Client: My target is the effector protein PevD1 from Verticillium dahliae: APASPGSTGAPPDPNMYENIDIADFNVRKGEDGTIKYVNFKLSGDDADGLLCEAQNPGLPSNVITCGESKYRFALSSGKQYEFALSLYHELGLAVGFYGTGEIFTHCRAGGLGDFICQQQNPTTIVIDSLPDAPAEA

My starting antibody Fv is: VH: QVQLQQWGAGLLKPSETLSLTCAVYGGSLSGNYWSWIRQPPGKGLEWIGEIDHKGSTNYNPSLKSRVTMSVDTSKNQFSLKVSSVTAADTAVYFCARGEFGIQALPVWGKGTTVTVSS VL: QSVLTQPPSASGTPGQRVSISCSGSSSIIERQPVWWYQQLPGTAPKLLIFKNTKRPSGVPDRFSGSKSGTSASLAISGLRSEDEADYYCAAAEIKTLPIVFGTGTKVTVL

The predicted pose of the binder on its target:
């Protein structure tokens, strides 16, 4: 089964969380580990296949808005896997959901000394109402 | 700096529809939330609702059945309608700009007094 | 619908410190940023505090905000006659996504 918030024991109140499906997560990185490009498709309550991307985002990245939407992401190193995504969904002036999950990838040579790391498994990240929405960089 | 100028009919009969407009100067509708707030005479503030530049709304549940907000991006304006008014809707009505970065309403219009006659 | 409860009045003499409480539930005070307004008679509210403790440019540091659990507080130190006004807290409710204002506190300078 996909990842869930079972460890928290949270009640299933749909107004208190959102499931975000990540598809086609893909990172291009250089020989030195510099992240050149990240992209993925985001699906949630207000999006279906929304493209999220950034050139030269850094690792960890700043917070980046997905297109012209109220979804945002940040890329970071994972504890278990190489990459983690922090996801944000702005719902109102003072209300939003936030969560972080790791993406399992496999990397292959991408030419010119680069590597292409591609998502291997369906991944769902749960976001819920937690601390203040982060400032966009 | 951003300034808000508001207008609309100030005297209404019961059952009529209240209609107010707020124009935004010195800034764009995009990237912000736009609110209406009212204050009955001698009473506190009551949030009516908010709208973003794409027309997505959040309304106070106690008023939701009677409230409609809209935006007109070509005029840089947003509007409030409250249907089926009664004396309980008599109040000063304020428009306000919500700034996502501070998660508060820092800029307010000067207010419009609306009186619903008996 | 949640309510943010404030005392109806507070008073002090010039130079004193006055504190105003704002009480609510965990879904509106504990988990959400609280902001505060000053409303002088006949005027629109003015933002004094946002994100629990932060002051906008131009607001004197004698105004301070704090939050603990389901209660927030606005303090006015060095009270001045021009501080005589109505004060409101505000926050957004998680479950219904409305913004809620507190019941209001009239501050009188004696």
């Amino acid at each position: 089964a996909p990842a869930s918030p079972g460890s928290t024991g949270a009640p299933p109140d749909p107004n208190m969380y959102e499931n975000i499906d990540i598809a086609d997560f893909n990172v291009r990185k250089g020989e030195d580990g510099t992240i050149k490009y990240v992209n993925f498709k985001l699906s949630g309550d207000d999006a279906d296949g929304l493209l999220c991307e950034a050139q030269n985002p850094g690792l960890p990245s700043n917070v980046i808005t997905c297109g012209e939407s109220k979804y945002r992401f940040a890329l970071s190193s994972g504890k278990q896997y190489e990459f983690a995504l922090s996801l944000y969904h702005e719902l109102g002036l003072a209300v939003g959901f936030y969560g972080t999950g790791e993406i399992f990838t496999h990397c292959r040579a991408g030419g010119l000394g680069d590597f292409i790391c591609q998502q291997q498994n369906p991944t769902t990240i749960v976001i819920d109402s937690l601390p203040d929405a982060p400032a966009e960089a | 700096q951003v300034q808000l100028q508001q207008w609309g009919a100030g005297l209404l009969k019961p059952s009529e529809t209240l209609s107010l407009t707020c124009a935004v100067y010195g800034g764009s509708l995009s990237g912000n939330y736009w609110s209406w707030i009212r204050q009955p005479p001698g009473k506190g503030l009551e949030w009516i609702g908010e709208i973003d530049h794409k027309g997505s709304t959040n309304y106070n549940p106690s008023l939701k059945s009677r409230v409609t907000m809209s935006v007109d991006t070509s005029k840089n304006q947003f509007s409030l309608k409250v249907s089926s008014v009664t004396a309980a809707d008599t109040a000063v009505y304020f428009c306000a700009r919500g700034e996502f970065g501070i998660q508060a309403l820092p800029v307010w219009g000067k207010g419009t007094t609306v009186t619903v006659s008996s | 619908q949640s309510v943010l409860t404030q005392p109806p009045s507070a008073s002090g003499t010039p130079g004193q410190r006055v504190s105003i409480s704002c009480s609510g539930s965990s879904s509106i005070i504990e988990r959400q940023p609280v902001w505060w307004y000053q409303q002088l008679p006949g005027t629109a509210p003015k933002l004094l505090i946002f994100k629990n403790t932060k002051r906008p440019s131009g607001v004197p540091d004698r105004f301070s905000g704090s939050k603990s659990g389901t209660s927030a507080s606005l303090a006015i130190s060095g009270l001045r006659s021009e501080d005589e006004a109505d004060y409101y807290c505000a926050a957004a409710e998680i479950k219904t996504l409305p913004i809620v204002f507190g019941t209001g506190t009239k501050v009188t300078v004696l």

Where do they meet?

Consultant: The antibody surrounds target residues E90 to V95, with further contacts at target K70, M16 and A133. Numbering is sequential along each chain. All structures and binding effects here are computed, with nothing measured. Each design is compared with the baseline, the best design so far.

Client: Light-chain R31 grazes target M16, S129 and L130. What happens to binding if we go with R31Q?

Consultant: Predicted binding gets weaker. Glutamine gives up charge and reach, but the complex is too uncertain to show whether either matters.

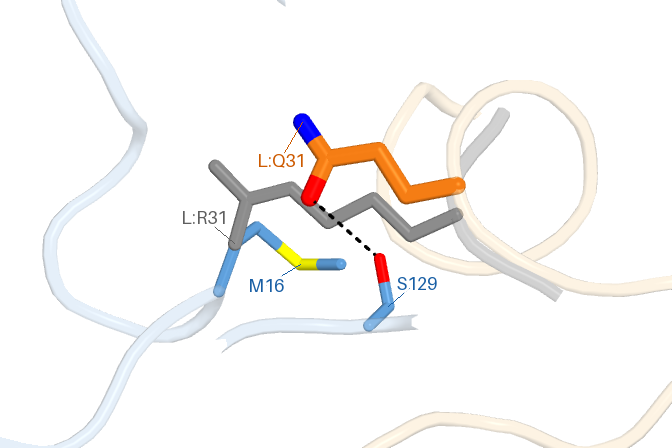
Light-chain R31Q near target M16 and S129, with the old binder overlaid on the new pose (old side chain gray, new orange, target blue). Here and below, any dashes link polar atoms that lie close in one sampled model; a bond that most other predictions lack is treated as absent in the text.

Client: Heavy-chain Q103 rests against target A94. Can Q103R be regarded as beneficial?

Consultant: No, it is predicted to be detrimental. No reliable pose emerges, though a long, charged side chain may suit this nonpolar patch poorly.

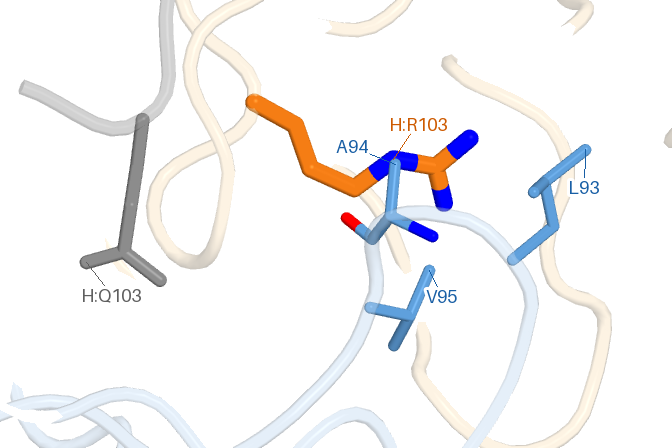
Heavy-chain Q103R with target L93, A94 and V95, old binder overlaid.

Client: Heavy-chain G98 just reaches target L93. Would G98Y be preferred over the baseline?

Consultant: No, the baseline is expected to bind better. The new contacts are uncertain; perhaps the base of CDR-H3 lacks room for a ring.

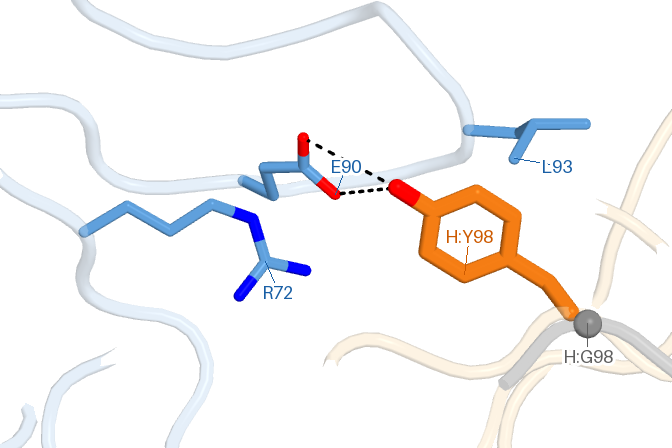
Heavy-chain G98Y with target R72, E90 and L93, old binder overlaid.

Client: Light-chain Q32 and P33 both brush target A94, and the former also target V95. What is the net effect of Q32F with P33Y?

Consultant: No net effect is predicted, so neither is kept. The phenylalanine meets target M16 and S129, and the tyrosine hydrogen-bonds to the target P131 backbone. Packing lost elsewhere, on target L93 and A94, may cancel those gains.

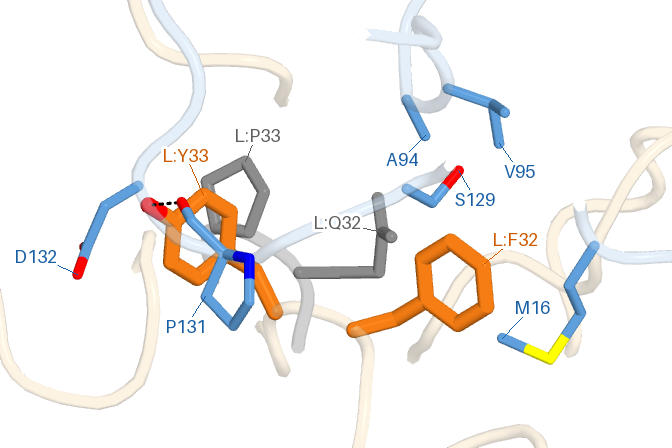
Light-chain Q32F and P33Y with target M16, A94, S129 and P131.

Client: Heavy-chain F100 lies against target E90 and A133. Heavy-chain Q103 and, faintly, light-chain P33 touch target A94, while light-chain P98 has no stable contact. Is binding preserved, improved or reduced following heavy-chain F100R and Q103R plus light-chain P33Y and P98S?

Consultant: Reduced, in the prediction, with no dependable structure to explain it. Heavy-chain Q103R is a suspect because it also fares worse alone.

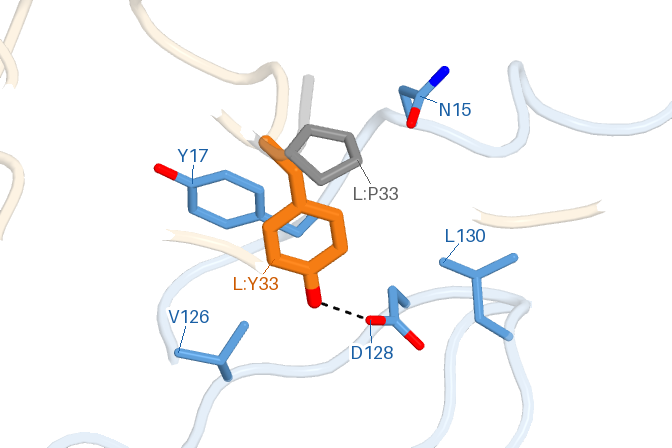
Light-chain P33Y with target N15, Y17, D128 and L130, old binder overlaid.

Client: Light-chain L97 leans on target V95. What happens if we go with L97G?

Consultant: Predicted binding is roughly unchanged, and the baseline stays. The leucine may be dispensable, although the uncertain pose makes that tentative.

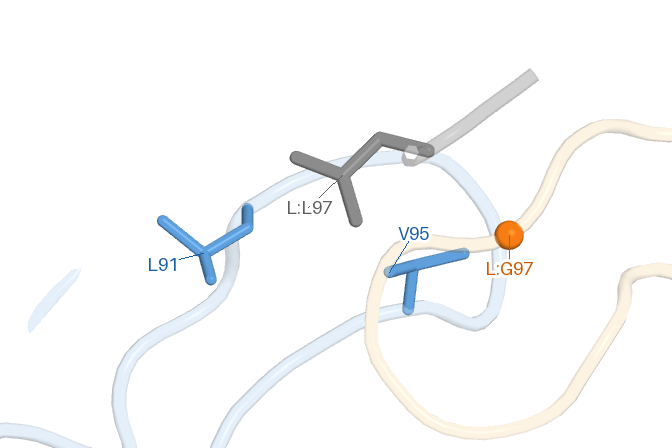
Light-chain L97G with target L91 and V95.

Client: Take heavy-chain F100, on target E90 and A133, and light-chain L97, on target V95. Can F100R with L97V be regarded as beneficial?

Consultant: Yes, the pair is predicted to help, and this becomes the baseline. The arginine forms a salt bridge with target E90, despite the like charge of target R72 nearby. The valine retains contact with target V95, and heavy-chain Q103 gains a hydrogen bond to the target L93 backbone. Charge pairing is a plausible reason, but neither substitution is isolated.

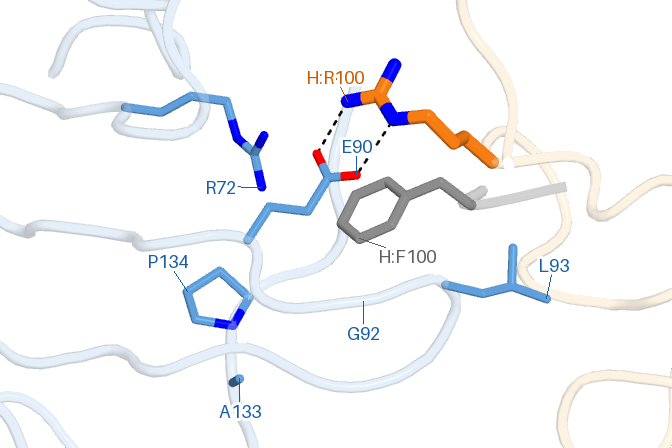
Heavy-chain F100R with target R72, E90, L93 and A133.

Client: Heavy-chain R100 now holds that bridge, and heavy-chain E99 skims target L93. Would E99L with R100N be preferred?

Consultant: No, the baseline binds better in the model. The asparagine offers target E90 only a neutral hydrogen bond, and the leucine remains marginal. Heavy-chain E50 and Q103 also lose hydrogen bonds to the target L93 backbone, so weaker polar anchoring may be responsible.

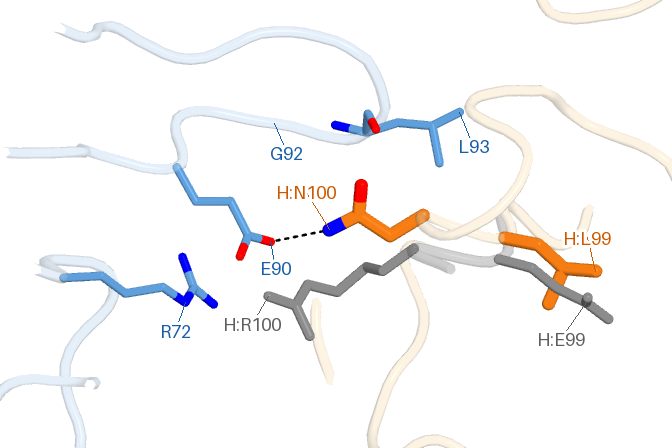
Heavy-chain R100N and E99L with target R72, E90, G92 and L93.

Client: Heavy-chain Y33 hydrogen-bonds to target K70 and E90, and heavy-chain E50 to the target L93 backbone. Heavy-chain D52 pairs with target K70, and light-chain R31 contacts target P131. What is the net effect of heavy-chain Y33W, E50F and D52Y with light-chain R31Y?

Consultant: A large net loss in predicted binding, with no trustworthy pose. Bulky rings probably disrupt the polar network, though no single substitution can be blamed.

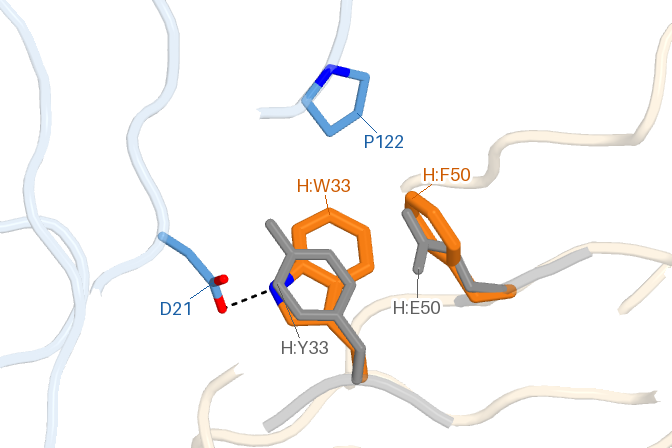
Heavy-chain Y33W and E50F with target D21 and P122, old binder overlaid.

Client: Heavy-chain K54 hydrogen-bonds to the target E68 backbone, and heavy-chain R100 bridges to target E90. Light-chain K95 brushes target D13 and N15; light-chain K54 has no lasting contact. Is binding preserved, improved or reduced following heavy-chain K54S and R100T plus light-chain K54E and K95L?

Consultant: Modelled binding is reduced. The pose shifts, with the threonine against target L93 and the leucine against target M16. Losing that hydrogen bond and salt bridge may outweigh the new packing, and light-chain E30 now approaches the similarly negative target D132.

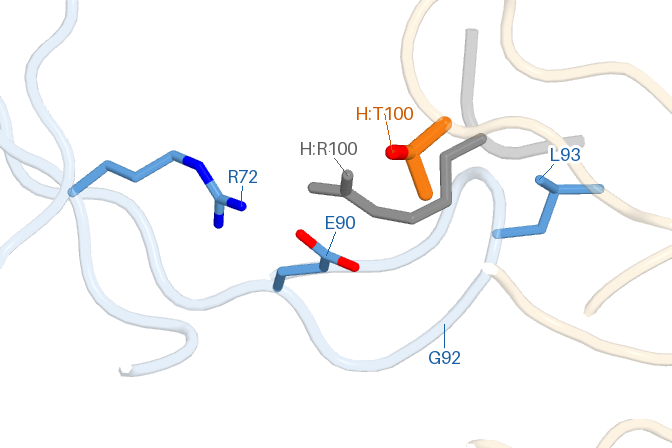
Heavy-chain R100T with target R72, E90, G92 and L93.

Client: Light-chain I94 sits against target M16 and S129. What happens with I94H?

Consultant: Nothing really; computed binding is about the same, so isoleucine stays. Histidine covers the same residues, suggesting some tolerance for polarity here.

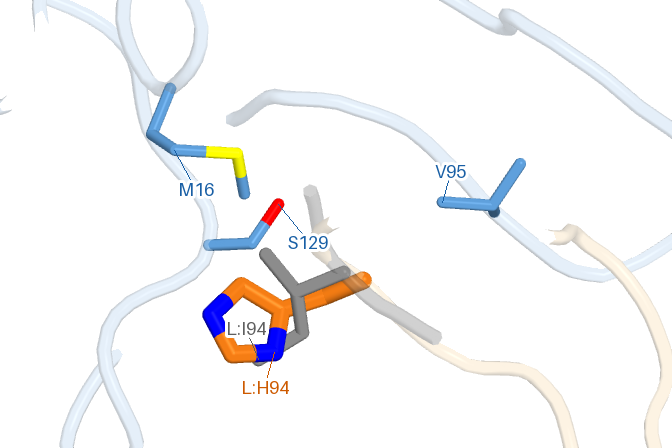
Light-chain I94H with target M16, V95 and S129.

Client: Light-chain P33 makes no consistent contact in this baseline. Can P33Y alone be regarded as beneficial?

Consultant: Yes, it is predicted to be beneficial and is carried forward. The tyrosine lies against target D132, and light-chain V97 picks up target L91. The ring probably reaches a loop that proline cannot. The earlier combinations containing it show no gain, so its value seems to depend on the surrounding sequence.

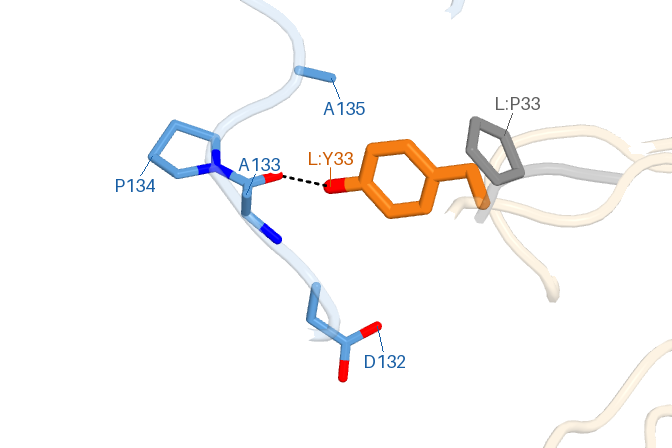
Light-chain P33Y with target D132, A133, P134 and A135.

Client: Light-chain Q32 grazes target A94, V95 and S129, and light-chain A92 presses on target A94. Light-chain K54 and P98 lack steady contacts. Would a design with light-chain Q32L, K54E, A92G and P98S be preferred?

Consultant: Yes, it is expected to bind better and becomes the baseline. The new residues touch the target lightly at most, but light-chain I99 gains packing on target L93 and A94, and light-chain K95 on target M16. CDR-L3 may settle more snugly, though the credit belongs to the whole set.

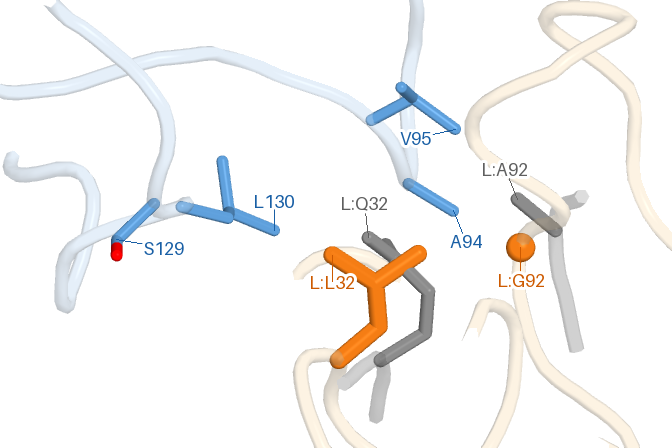
Light-chain Q32L and A92G with target A94, V95, S129 and L130.

Client: Light-chain K95 now forms a salt bridge with target D13 and contacts target M16. What is the net effect of K95L?

Consultant: No net effect on predicted binding, so lysine stays. Leucine fits against target D13, N15 and M16, perhaps making up for the lost bridge.

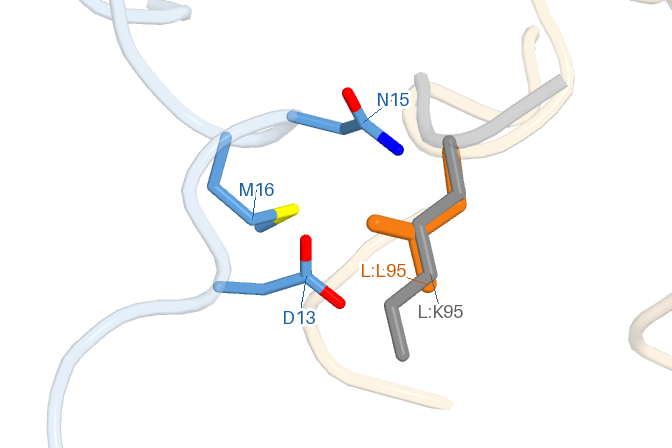
Light-chain K95L with target D13, N15 and M16.

Client: Heavy-chain Q103 skims target L93, A94, P131 and A133, and heavy-chain A104 skims target L93. Light-chain Y33 hydrogen-bonds to target D132, while light-chain K51 has no regular partner. Is binding preserved, improved or reduced following heavy-chain Q103I and A104W plus light-chain Y33N and K51I?

Consultant: It is predicted to be reduced. The tryptophan covers target L93 and A94, but the other new residues make no stable contact, and light-chain W35 loses target A94. Crowding and the lost hold on target D132 could both contribute.

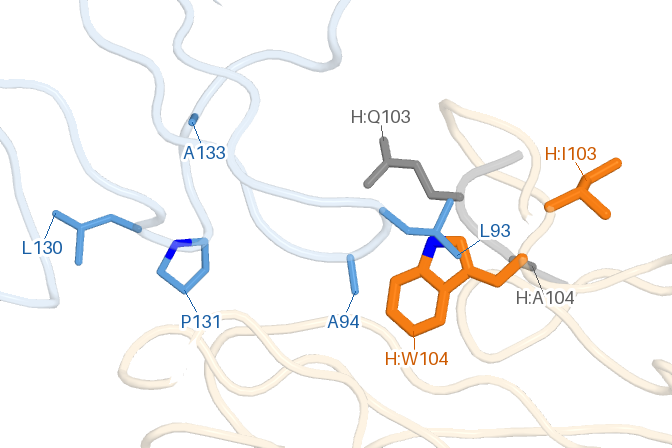
Heavy-chain A104W and Q103I with target L93, A94, P131 and A133.

Client: Heavy-chain Y33 bonds to target K70 and E90 and lies along target G92 and L93. Heavy-chain G98 grazes target L93. Light-chain R31 contacts target M16, and light-chain L32 brushes target A94, V95 and L130. What happens with heavy-chain Y33N and G98A plus light-chain R31H and L32I?

Consultant: Predicted binding gets far weaker, and the pose is unresolved. Asparagine probably cannot replace the tyrosine's combined reach and packing, but the other substitutions may share the blame.

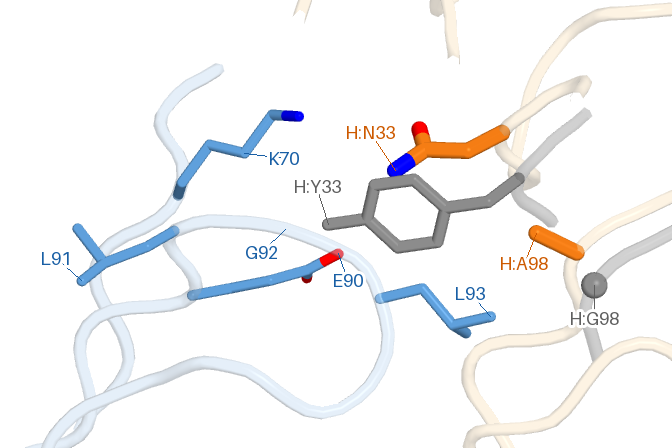
Heavy-chain Y33N and G98A with target K70, E90, G92 and L93.

Client: Which design comes out best overall?

Consultant: The one carrying heavy-chain F100R and light-chain Q32L, P33Y, K54E, A92G, L97V and P98S. It is predicted to bind far better than the start, with moderate confidence in its interface.

Its sequence is: VH: QVQLQQWGAGLLKPSETLSLTCAVYGGSLSGNYWSWIRQPPGKGLEWIGEIDHKGSTNYNPSLKSRVTMSVDTSKNQFSLKVSSVTAADTAVYFCARGERGIQALPVWGKGTTVTVSS VL: QSVLTQPPSASGTPGQRVSISCSGSSSIIERLYVWWYQQLPGTAPKLLIFKNTERPSGVPDRFSGSKSGTSASLAISGLRSEDEADYYCAAGEIKTVSIVFGTGTKVTVL

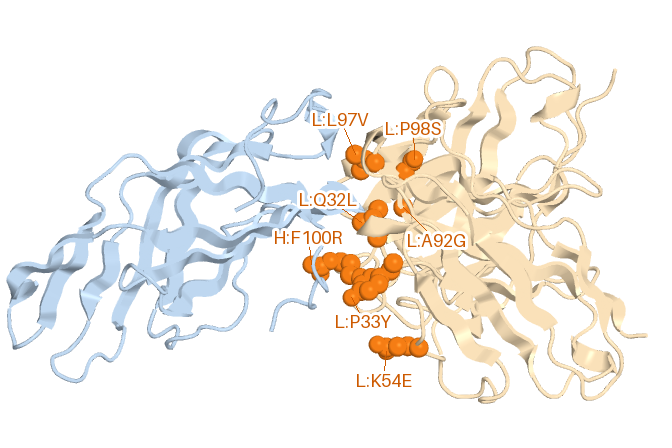
The whole final complex, with the target pale blue, the binder pale orange and side chains that differ from the start as orange spheres.

Client: So what does PevD1 want from a binder?

Consultant: The predictions favor polar anchors beside close nonpolar packing. On the heavy chain, that means tyrosine at 33 for target K70 and E90, an acid at 52 for target K70, lysine at 54 for target E68 and arginine at 100 for target E90. Heavy-chain E50 and N58 hydrogen-bond to the target backbone. These preferences rest on contacts and grouped substitutions.

Hydrophobic heavy-chain L105 and light-chain W35, V97 and I99 enclose target L91, L93 and A94. Light-chain Y33, reaching target D132, is the only gain shown by a lone substitution. Near target M16 there is latitude: light-chain 94 accepts isoleucine or histidine, and 95 lysine or leucine.

The predictions argue against heavy-chain G98Y and Q103R, light-chain R31Q, and combinations that give up the salt bridge to target E90. Above all, they favor leaving the network around heavy-chain Y33 intact, since both of the largest losses include replacing that residue.